Client: My target is 5-carboxymethyl-2-hydroxymuconate isomerase from Pseudomonadaceae: MPHIAIDYTANLAGDLQPLGLPRKLHEAALALGVFPLNGLRTFARAIDHYHVGADTCDEAFIQIQVRIAPGRPEELRQRIVDTLFATAEQALATLIDKRPVGLQLEITEFDRRLTRMAGSLPTA

The starting binder is a nanobody: QVQLVESGGGLVQAGGSLRLSCAASGSILKNSVFGWYRQAPGKQRELVAAIASEEANYYADSVKGRFTLSRDNAKNTVYLQMNSLKPEDTAVYYCNVEDEKDYWGQGTQVTVSS

Backbone model:
């Protein structure tokens, strides 16, 4: 189902946590109306061992990978990426102004033949 | 466990209409996404319309204004009203429910003759 993975360099942890990026991306994804609530998983991971650019002024990065089921047409995939990237830019505006930070978001599709799913999340 | 059964496919002339039905058995999951996919010969299966429990409907650009997706919660059924049909709408149409797990119907053939 749709997963939104946020990888960020650990030097951002204190500045990033109060901005609530996972919640904001989660809500924006649900608002698109094409993702099931219980299939949508949004999570962040700190990267402790990294090298960014010249590595001379505490450079940082945030990488967002959105994995979706196959079969969505190109115009829908473009709408998903544009909506989520705009959401991330808006949520991170003050951080990006304050520090040297790179931001990237990409969308990929999983292979349905090679994916299995189970769970017990609430249904009602 | 959810079972999905499509019906309403068939042969129709261009400009005509068909109404597809997808009846779900078992528990309907809150905030599941019901979708109709289609697969034309030699093509990949693609999403044409979707409806979430509390979300806006989605329609692919190729079907906007011609197809209408609706649901009847009392019957656990979704409907795809297909109007102004074109030969390029010819495909097997599949009902799908997404939640933590995917559920698929068997497919129903729609053939639009020119």
């Amino acid at each position: 189902m749709p997963h939104i993975a946020i990888d960020y360099t650990a030097n951002l942890a204190g500045d990033l946590q109060p901005l609530g990026l996972p919640r904001k991306l989660h809500e924006a994804a649900l608002a698109l109306g094409v993702f099931p609530l219980n299939g949508l998983r949004t999570f962040a991971r700190a990267i402790d061992h990294y090298h960014v650019g010249a590595d001379t002024c505490d450079e940082a990065f945030i990488q967002i990978q959105v994995r979706i089921a196959p079969g969505r047409p190109e115009e829908l995939r473009q709408r998903i990426v544009d909506t989520l990237f705009a959401t991330a830019e808006q949520a991170l505006a003050t951080l990006i102004d304050k520090r040297p930070v790179g931001l990237q978001l990409e969308i990929t599709e999983f292979d349905r033949r090679l994916t299995r799913m189970a769970g017990s999340l609430p249904t009602a | 466990q959810v079972q999905l059964v499509e019906s309403g496919g068939g042969l129709v002339q261009a400009g005509g209409s068909l109404r597809l039905s997808c009846a779900a058995s078992g528990s309907i999951l809150k905030n599941s996404v019901f979708g109709w996919y289609r697969q034309a010969p030699g093509k990949q299966r693609e999403l044409v319309a979707a409806i979430a429990s509390e979300e806006a409907n989605y329609y692919a650009d190729s079907v906007k204004g011609r197809f209408t997706l609706s649901r009847d919660n009392a019957k656990n059924t979704v409907y795809l009203q297909m109007n102004s049909l074109k030969p390029e709408d010819t495909a097997v149409y599949y009902c799908n429910v997404e939640d933590e797990k995917d559920y698929w119907g068997q497919g129903t053939q729609v053939t639009v003759s020119s």

How does it sit?

Consultant: All structures and outcomes here are computed predictions, not assay measurements. Numbering is sequential along each chain, and residues are the nanobody's unless I say target.

In CDR1, V33 rests against a hydrophobic stretch, target V34, F35 and P36, while K30 meets target A124. In CDR2, Y58 lies against target V34 and L76. In CDR3, E98 and E100 form salt bridges with target R72 and R41, respectively. Framework L47 shares a backbone hydrogen bond with target G71.

Client: Tag the S32->A/E55->D/Y58->V candidate: better, worse or tie?

Consultant: Worse, by prediction. Valine still reaches target V34 and L76 but loses tyrosine's hydrogen bond to target E75. The other two positions make little or no contact, so shrinking residue 58 is a plausible cause, though it isn't isolated.

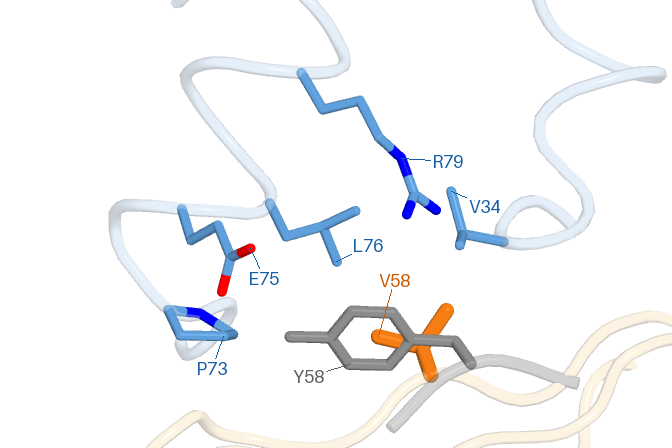
Y58->V is shown beside target V34, E75 and L76, with the old side chain gray, the new one orange and target residues blue. Dashes in these pictures mark polar contacts in a single prediction; the description keeps to bonds found in a majority of the models.

Client: Might V33->I/K101->F be expected to bind more poorly?

Consultant: No; predicted binding is similar, and the baseline stays. I33 loses target V34, while F101 covers target M117, A118 and G119, where lysine only grazes the methionine. A loss and a gain may cancel.

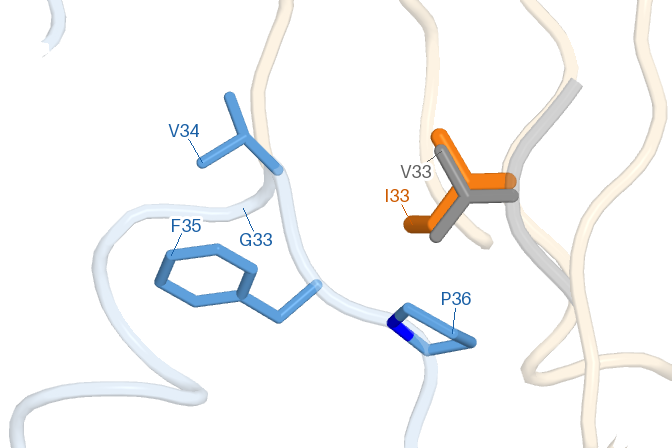
V33->I is shown with target G33 through P36.

Client: True or false: relative to the baseline, A52->S would favor binding.

Consultant: False; modelled binding is unaffected. Either small side chain just brushes target G33, and alanine stays.

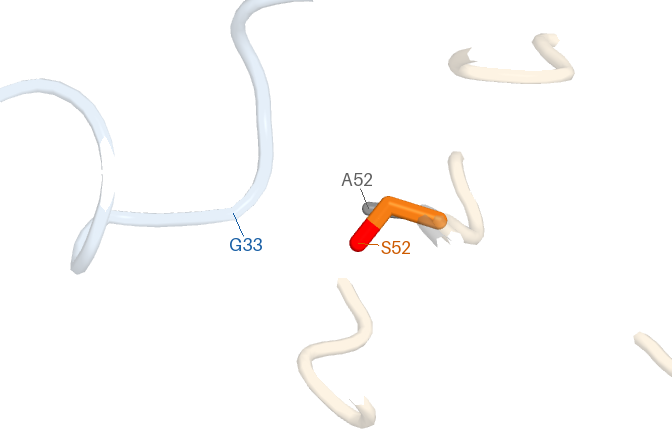
A52->S is shown with target G33.

Client: If K30->R/E55->G were the only difference from the baseline, would binding remain the same?

Consultant: No, it is predicted to decrease. Arginine keeps the charge but loosens the contact with target A124. Residue 55 has no stable contact either way, although glycine could make its loop floppier.

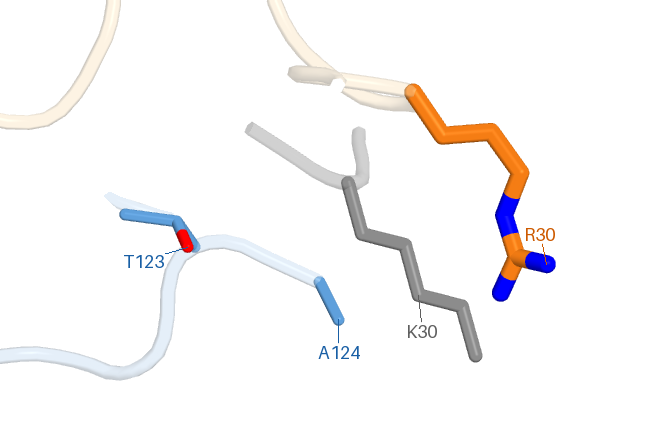
K30->R is shown with target T123 and A124.

Client: K30->T/D102->T: keep or toss?

Consultant: Toss; predicted binding worsens sharply. In the baseline, K30 meets target A124 and D102 skims target R112 and M117. The candidate cannot be placed reliably, so there are no new contacts to show which mutation matters.

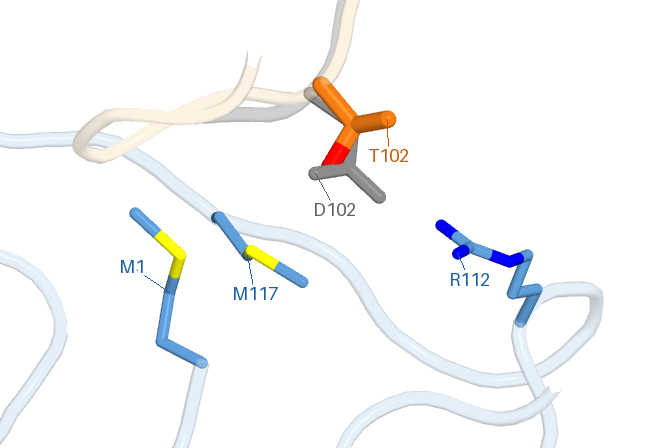
D102->T is shown with target M1, R112 and M117.

Client: Is E55->L/E98->Y better, worse or a tie?

Consultant: Far worse in the prediction, with no trustworthy binding arrangement. Tyrosine cannot reproduce E98's salt bridge to target R72. That seems the likelier cause, since E55 has no regular partner, but the mutations come together.

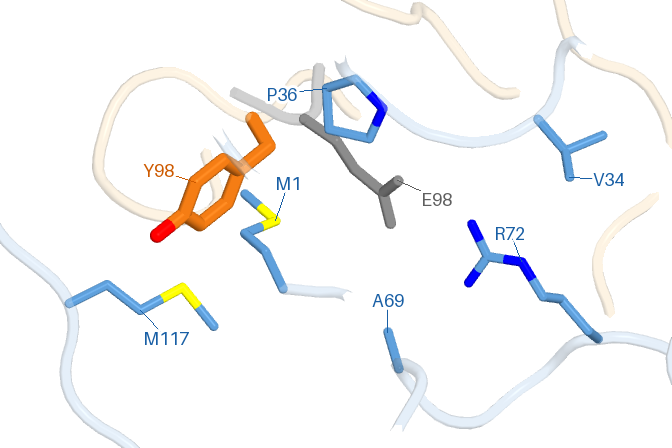
E98->Y, laid onto the baseline's pose, is shown near target P36 and R72.

Client: Might K101->Y bind more poorly?

Consultant: Yes, poorer binding is expected. Tyrosine trades a faint touch on target M117 for packing against target A118 and a hydrogen bond to target G119's backbone. Those apparent gains don't explain the decline.

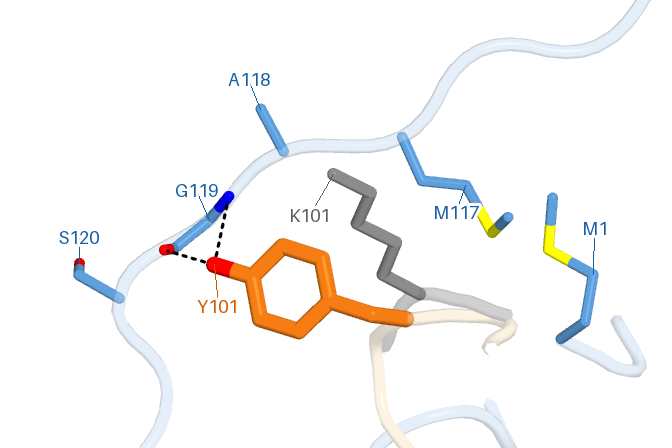
K101->Y is shown with target M117, A118 and G119.

Client: True or false: V33->L would favor binding.

Consultant: True, as modelled, and this becomes the baseline. Leucine meets the same target V34, F35 and P36, and its extra carbon may fill that hydrophobic patch more snugly. Elsewhere, D99 gains a hydrogen bond to target N38.

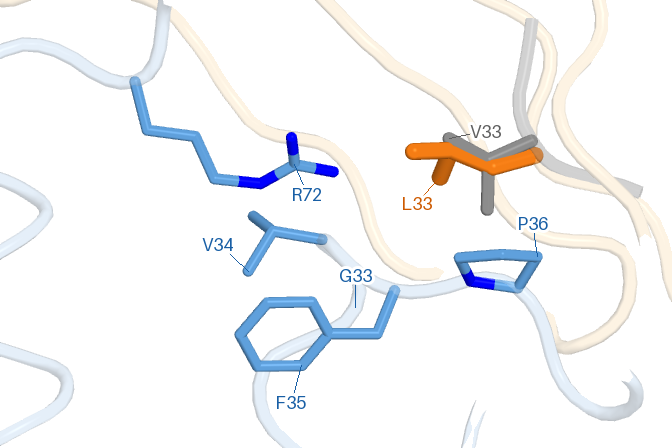
V33->L is shown with target V34, F35 and P36.

Client: With S32->D/K101->D as the only difference from that baseline, would binding hold?

Consultant: No, a decrease is predicted. Residue 32 still has no stable partner. K101 rests on target M117 in this baseline, whereas aspartate hardly reaches it, and D99's bond to target N38 disappears. Another acid may also be unwelcome in an already acidic CDR3.

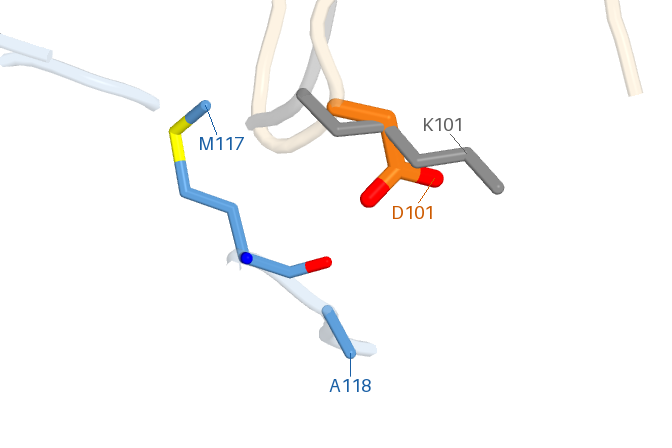
K101->D is shown with target M117 and A118.

Client: Keep or toss K30->N/D99->L?

Consultant: Toss; computed binding worsens. N30 loses target A124, and L99 exchanges the hydrogen bond to target N38 for glancing contacts. The nanobody shifts, taking N31 off target L37 and L33 off target V34. Either mutation could be responsible.

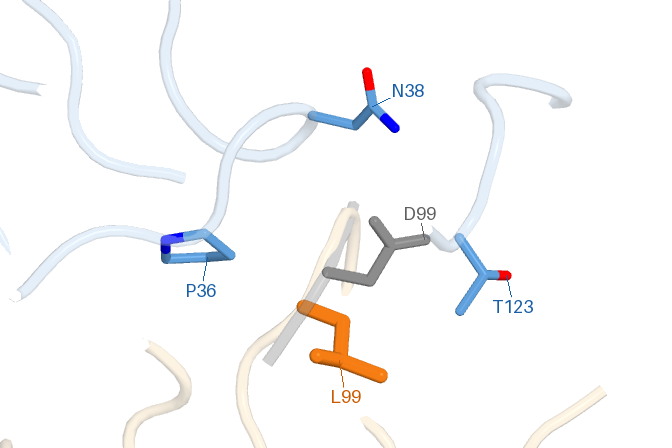
D99->L is shown with target P36, N38 and T123.

Client: How would you tag E100->T: better, worse or tie?

Consultant: A predicted tie, so glutamate stays. Threonine gives up the salt bridge to target R41 and hydrogen bonds to the backbone of target S120 and L121. It settles against target N38 and T123 instead, and new packing by its CDR3 neighbors may help compensate.

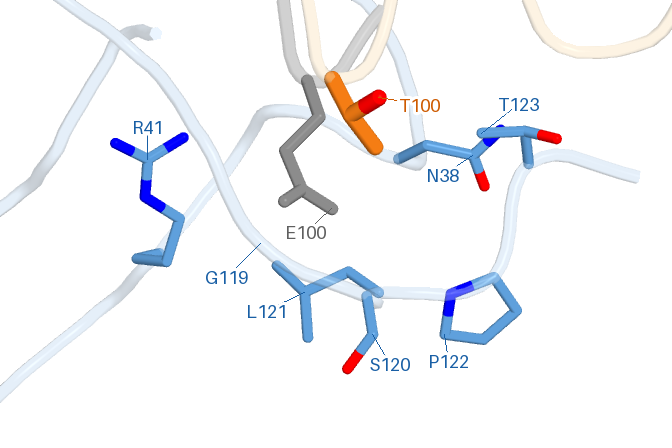
E100->T is shown with target N38, R41, L121 and T123.

Client: Should I expect poorer binding from A52->Y/D102->N?

Consultant: Yes, much poorer binding is expected, and no dependable placement emerges. Tyrosine may be too bulky where alanine brushes target G33, and asparagine lacks the charge for D102's salt bridge to target R112. I can't separate the two.

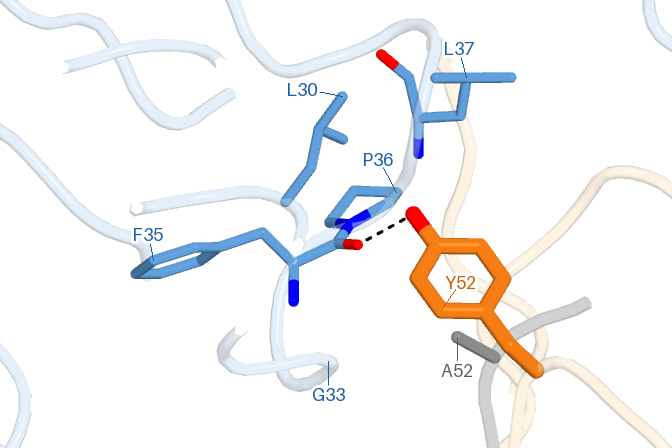
A52->Y is shown with target L30, G33 and F35.

Client: True or false: K30->I would favor binding.

Consultant: False; it is predicted to disfavor binding strongly. Lysine lies against target A124, while the isoleucine candidate finds no convincing fit. This single mutation suggests that a long, flexible, charged side chain suits the target's chain end. Arginine fares worse too, albeit in a pair, so lysine's shape may also matter.

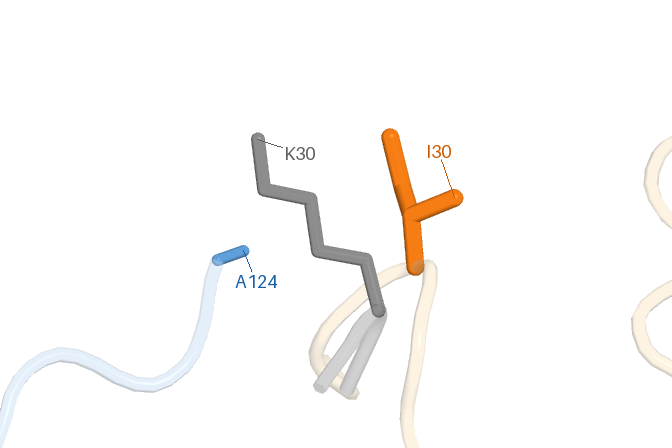
K30->I, laid onto the baseline's pose, is shown with target A124.

Client: If E100->W/D102->E were the only difference, would binding remain the same?

Consultant: Yes, about the same by prediction, so the baseline stands. Tryptophan loses the salt bridge to target R41 but spreads onto target M117 and A118 and keeps the bond to target L121's backbone. E102 preserves the bridge to target R112.

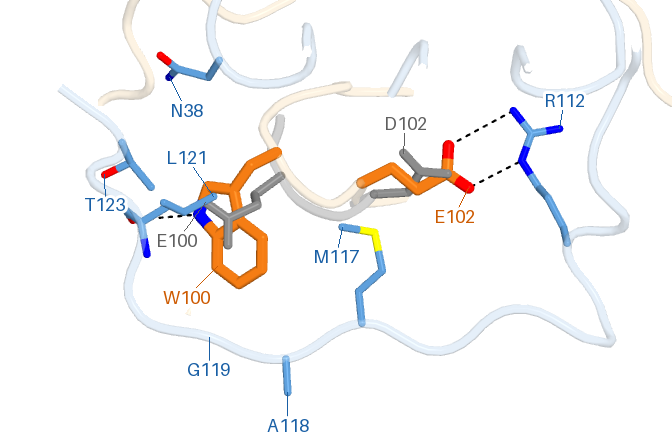
E100->W/D102->E is shown with target R112, M117, A118 and L121.

Client: D99->T: keep or toss, binding-wise?

Consultant: Either; computed binding is unaffected, and the baseline stays. Threonine loses the hydrogen bond to target N38, and E100 loses its bridge to target R41. N31 gains a backbone hydrogen bond with target N38, perhaps balancing the losses.

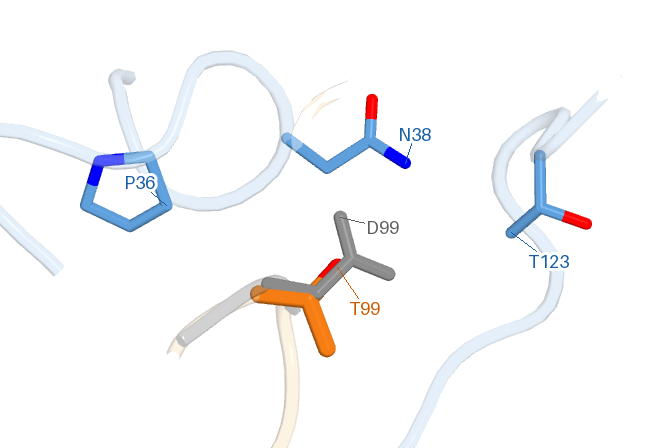
D99->T is shown with target P36, N38 and T123.

Client: Tag A52->S/Y58->W/D102->E: better, worse or tie?

Consultant: Better, as predicted, and all three join L33 in the baseline. Serine sits more closely against target G33. Tryptophan offers a broader ring to the same target V34, P73 and L76, and glutamate adds packing to the salt bridge with target R112. Tryptophan is the only one not already seen in a tie, but that doesn't isolate its effect.

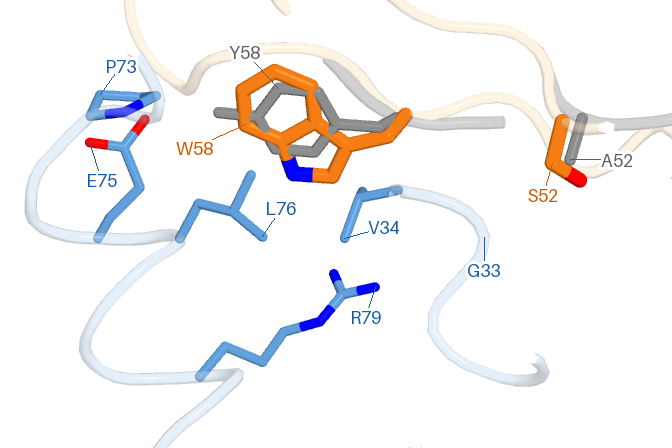
Y58->W/A52->S is shown with target G33, V34, P73 and L76.

Client: Might A56->I/D99->T bind more poorly?

Consultant: No; it is expected to bind better, and both mutations carry forward. Isoleucine presses against target G33, which alanine only skims. T99 again gives up the hydrogen bond to target N38, while N31 gains hydrogen bonds to that residue and K30 reaches target T123. D99->T alone ties on the earlier baseline, which points toward I56 or the combination.

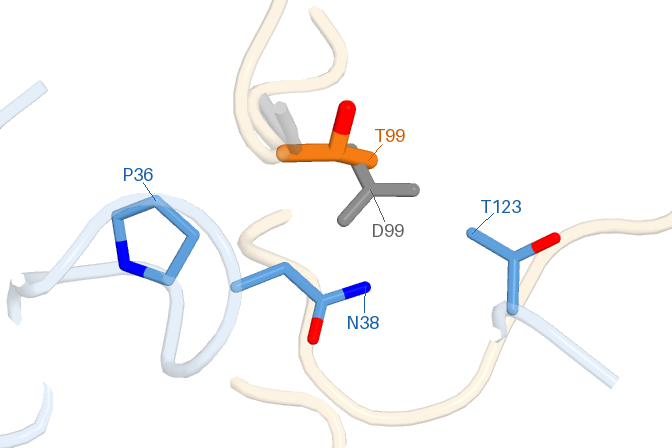
D99->T is shown beside target P36, N38 and T123.

Client: Which design is best overall?

Consultant: The one carrying V33->L/A52->S/A56->I/Y58->W/D99->T/D102->E, predicted to bind far better than the start, with a confidently modelled interface: QVQLVESGGGLVQAGGSLRLSCAASGSILKNSLFGWYRQAPGKQRELVAAISSEEINWYADSVKGRFTLSRDNAKNTVYLQMNSLKPEDTAVYYCNVETEKEYWGQGTQVTVSS

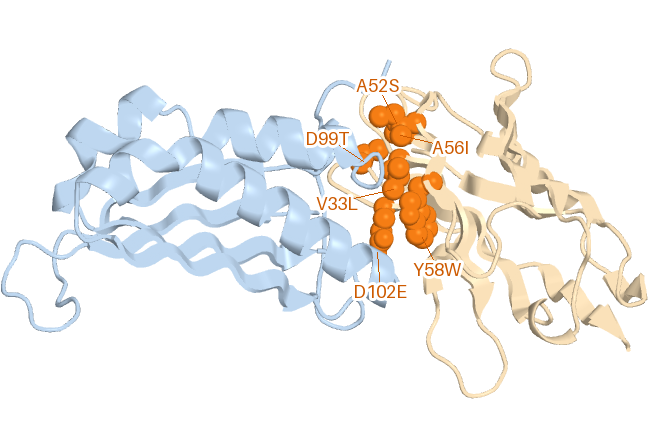
The final complex shows the target in pale blue and the binder in pale orange, with side chains that differ from the start as orange spheres.

Client: What does this target want from a binder?

Consultant: The predictions favor hydrophobic cover over target G33 through P36, P73 and L76. Leucine at 33 has the cleanest support, while tryptophan at 58 and isoleucine at 56 succeed in combinations. They also favor acids at 98 and 102 facing target R72 and R112, lysine at 30 beside the target's chain end, and a small residue at 52. N31 and L47 supply backbone hydrogen bonds. Position 100 tolerates quite different side chains, and 99 accepts aspartate or threonine.

The predictions argue against isoleucine at 30 and tyrosine at 101. Less certainly, because the evidence comes from grouped mutations, they disfavor other replacements for K30, shrinking 58, bulk at 52, aspartate at 101, and removing the charge at 98 or 102.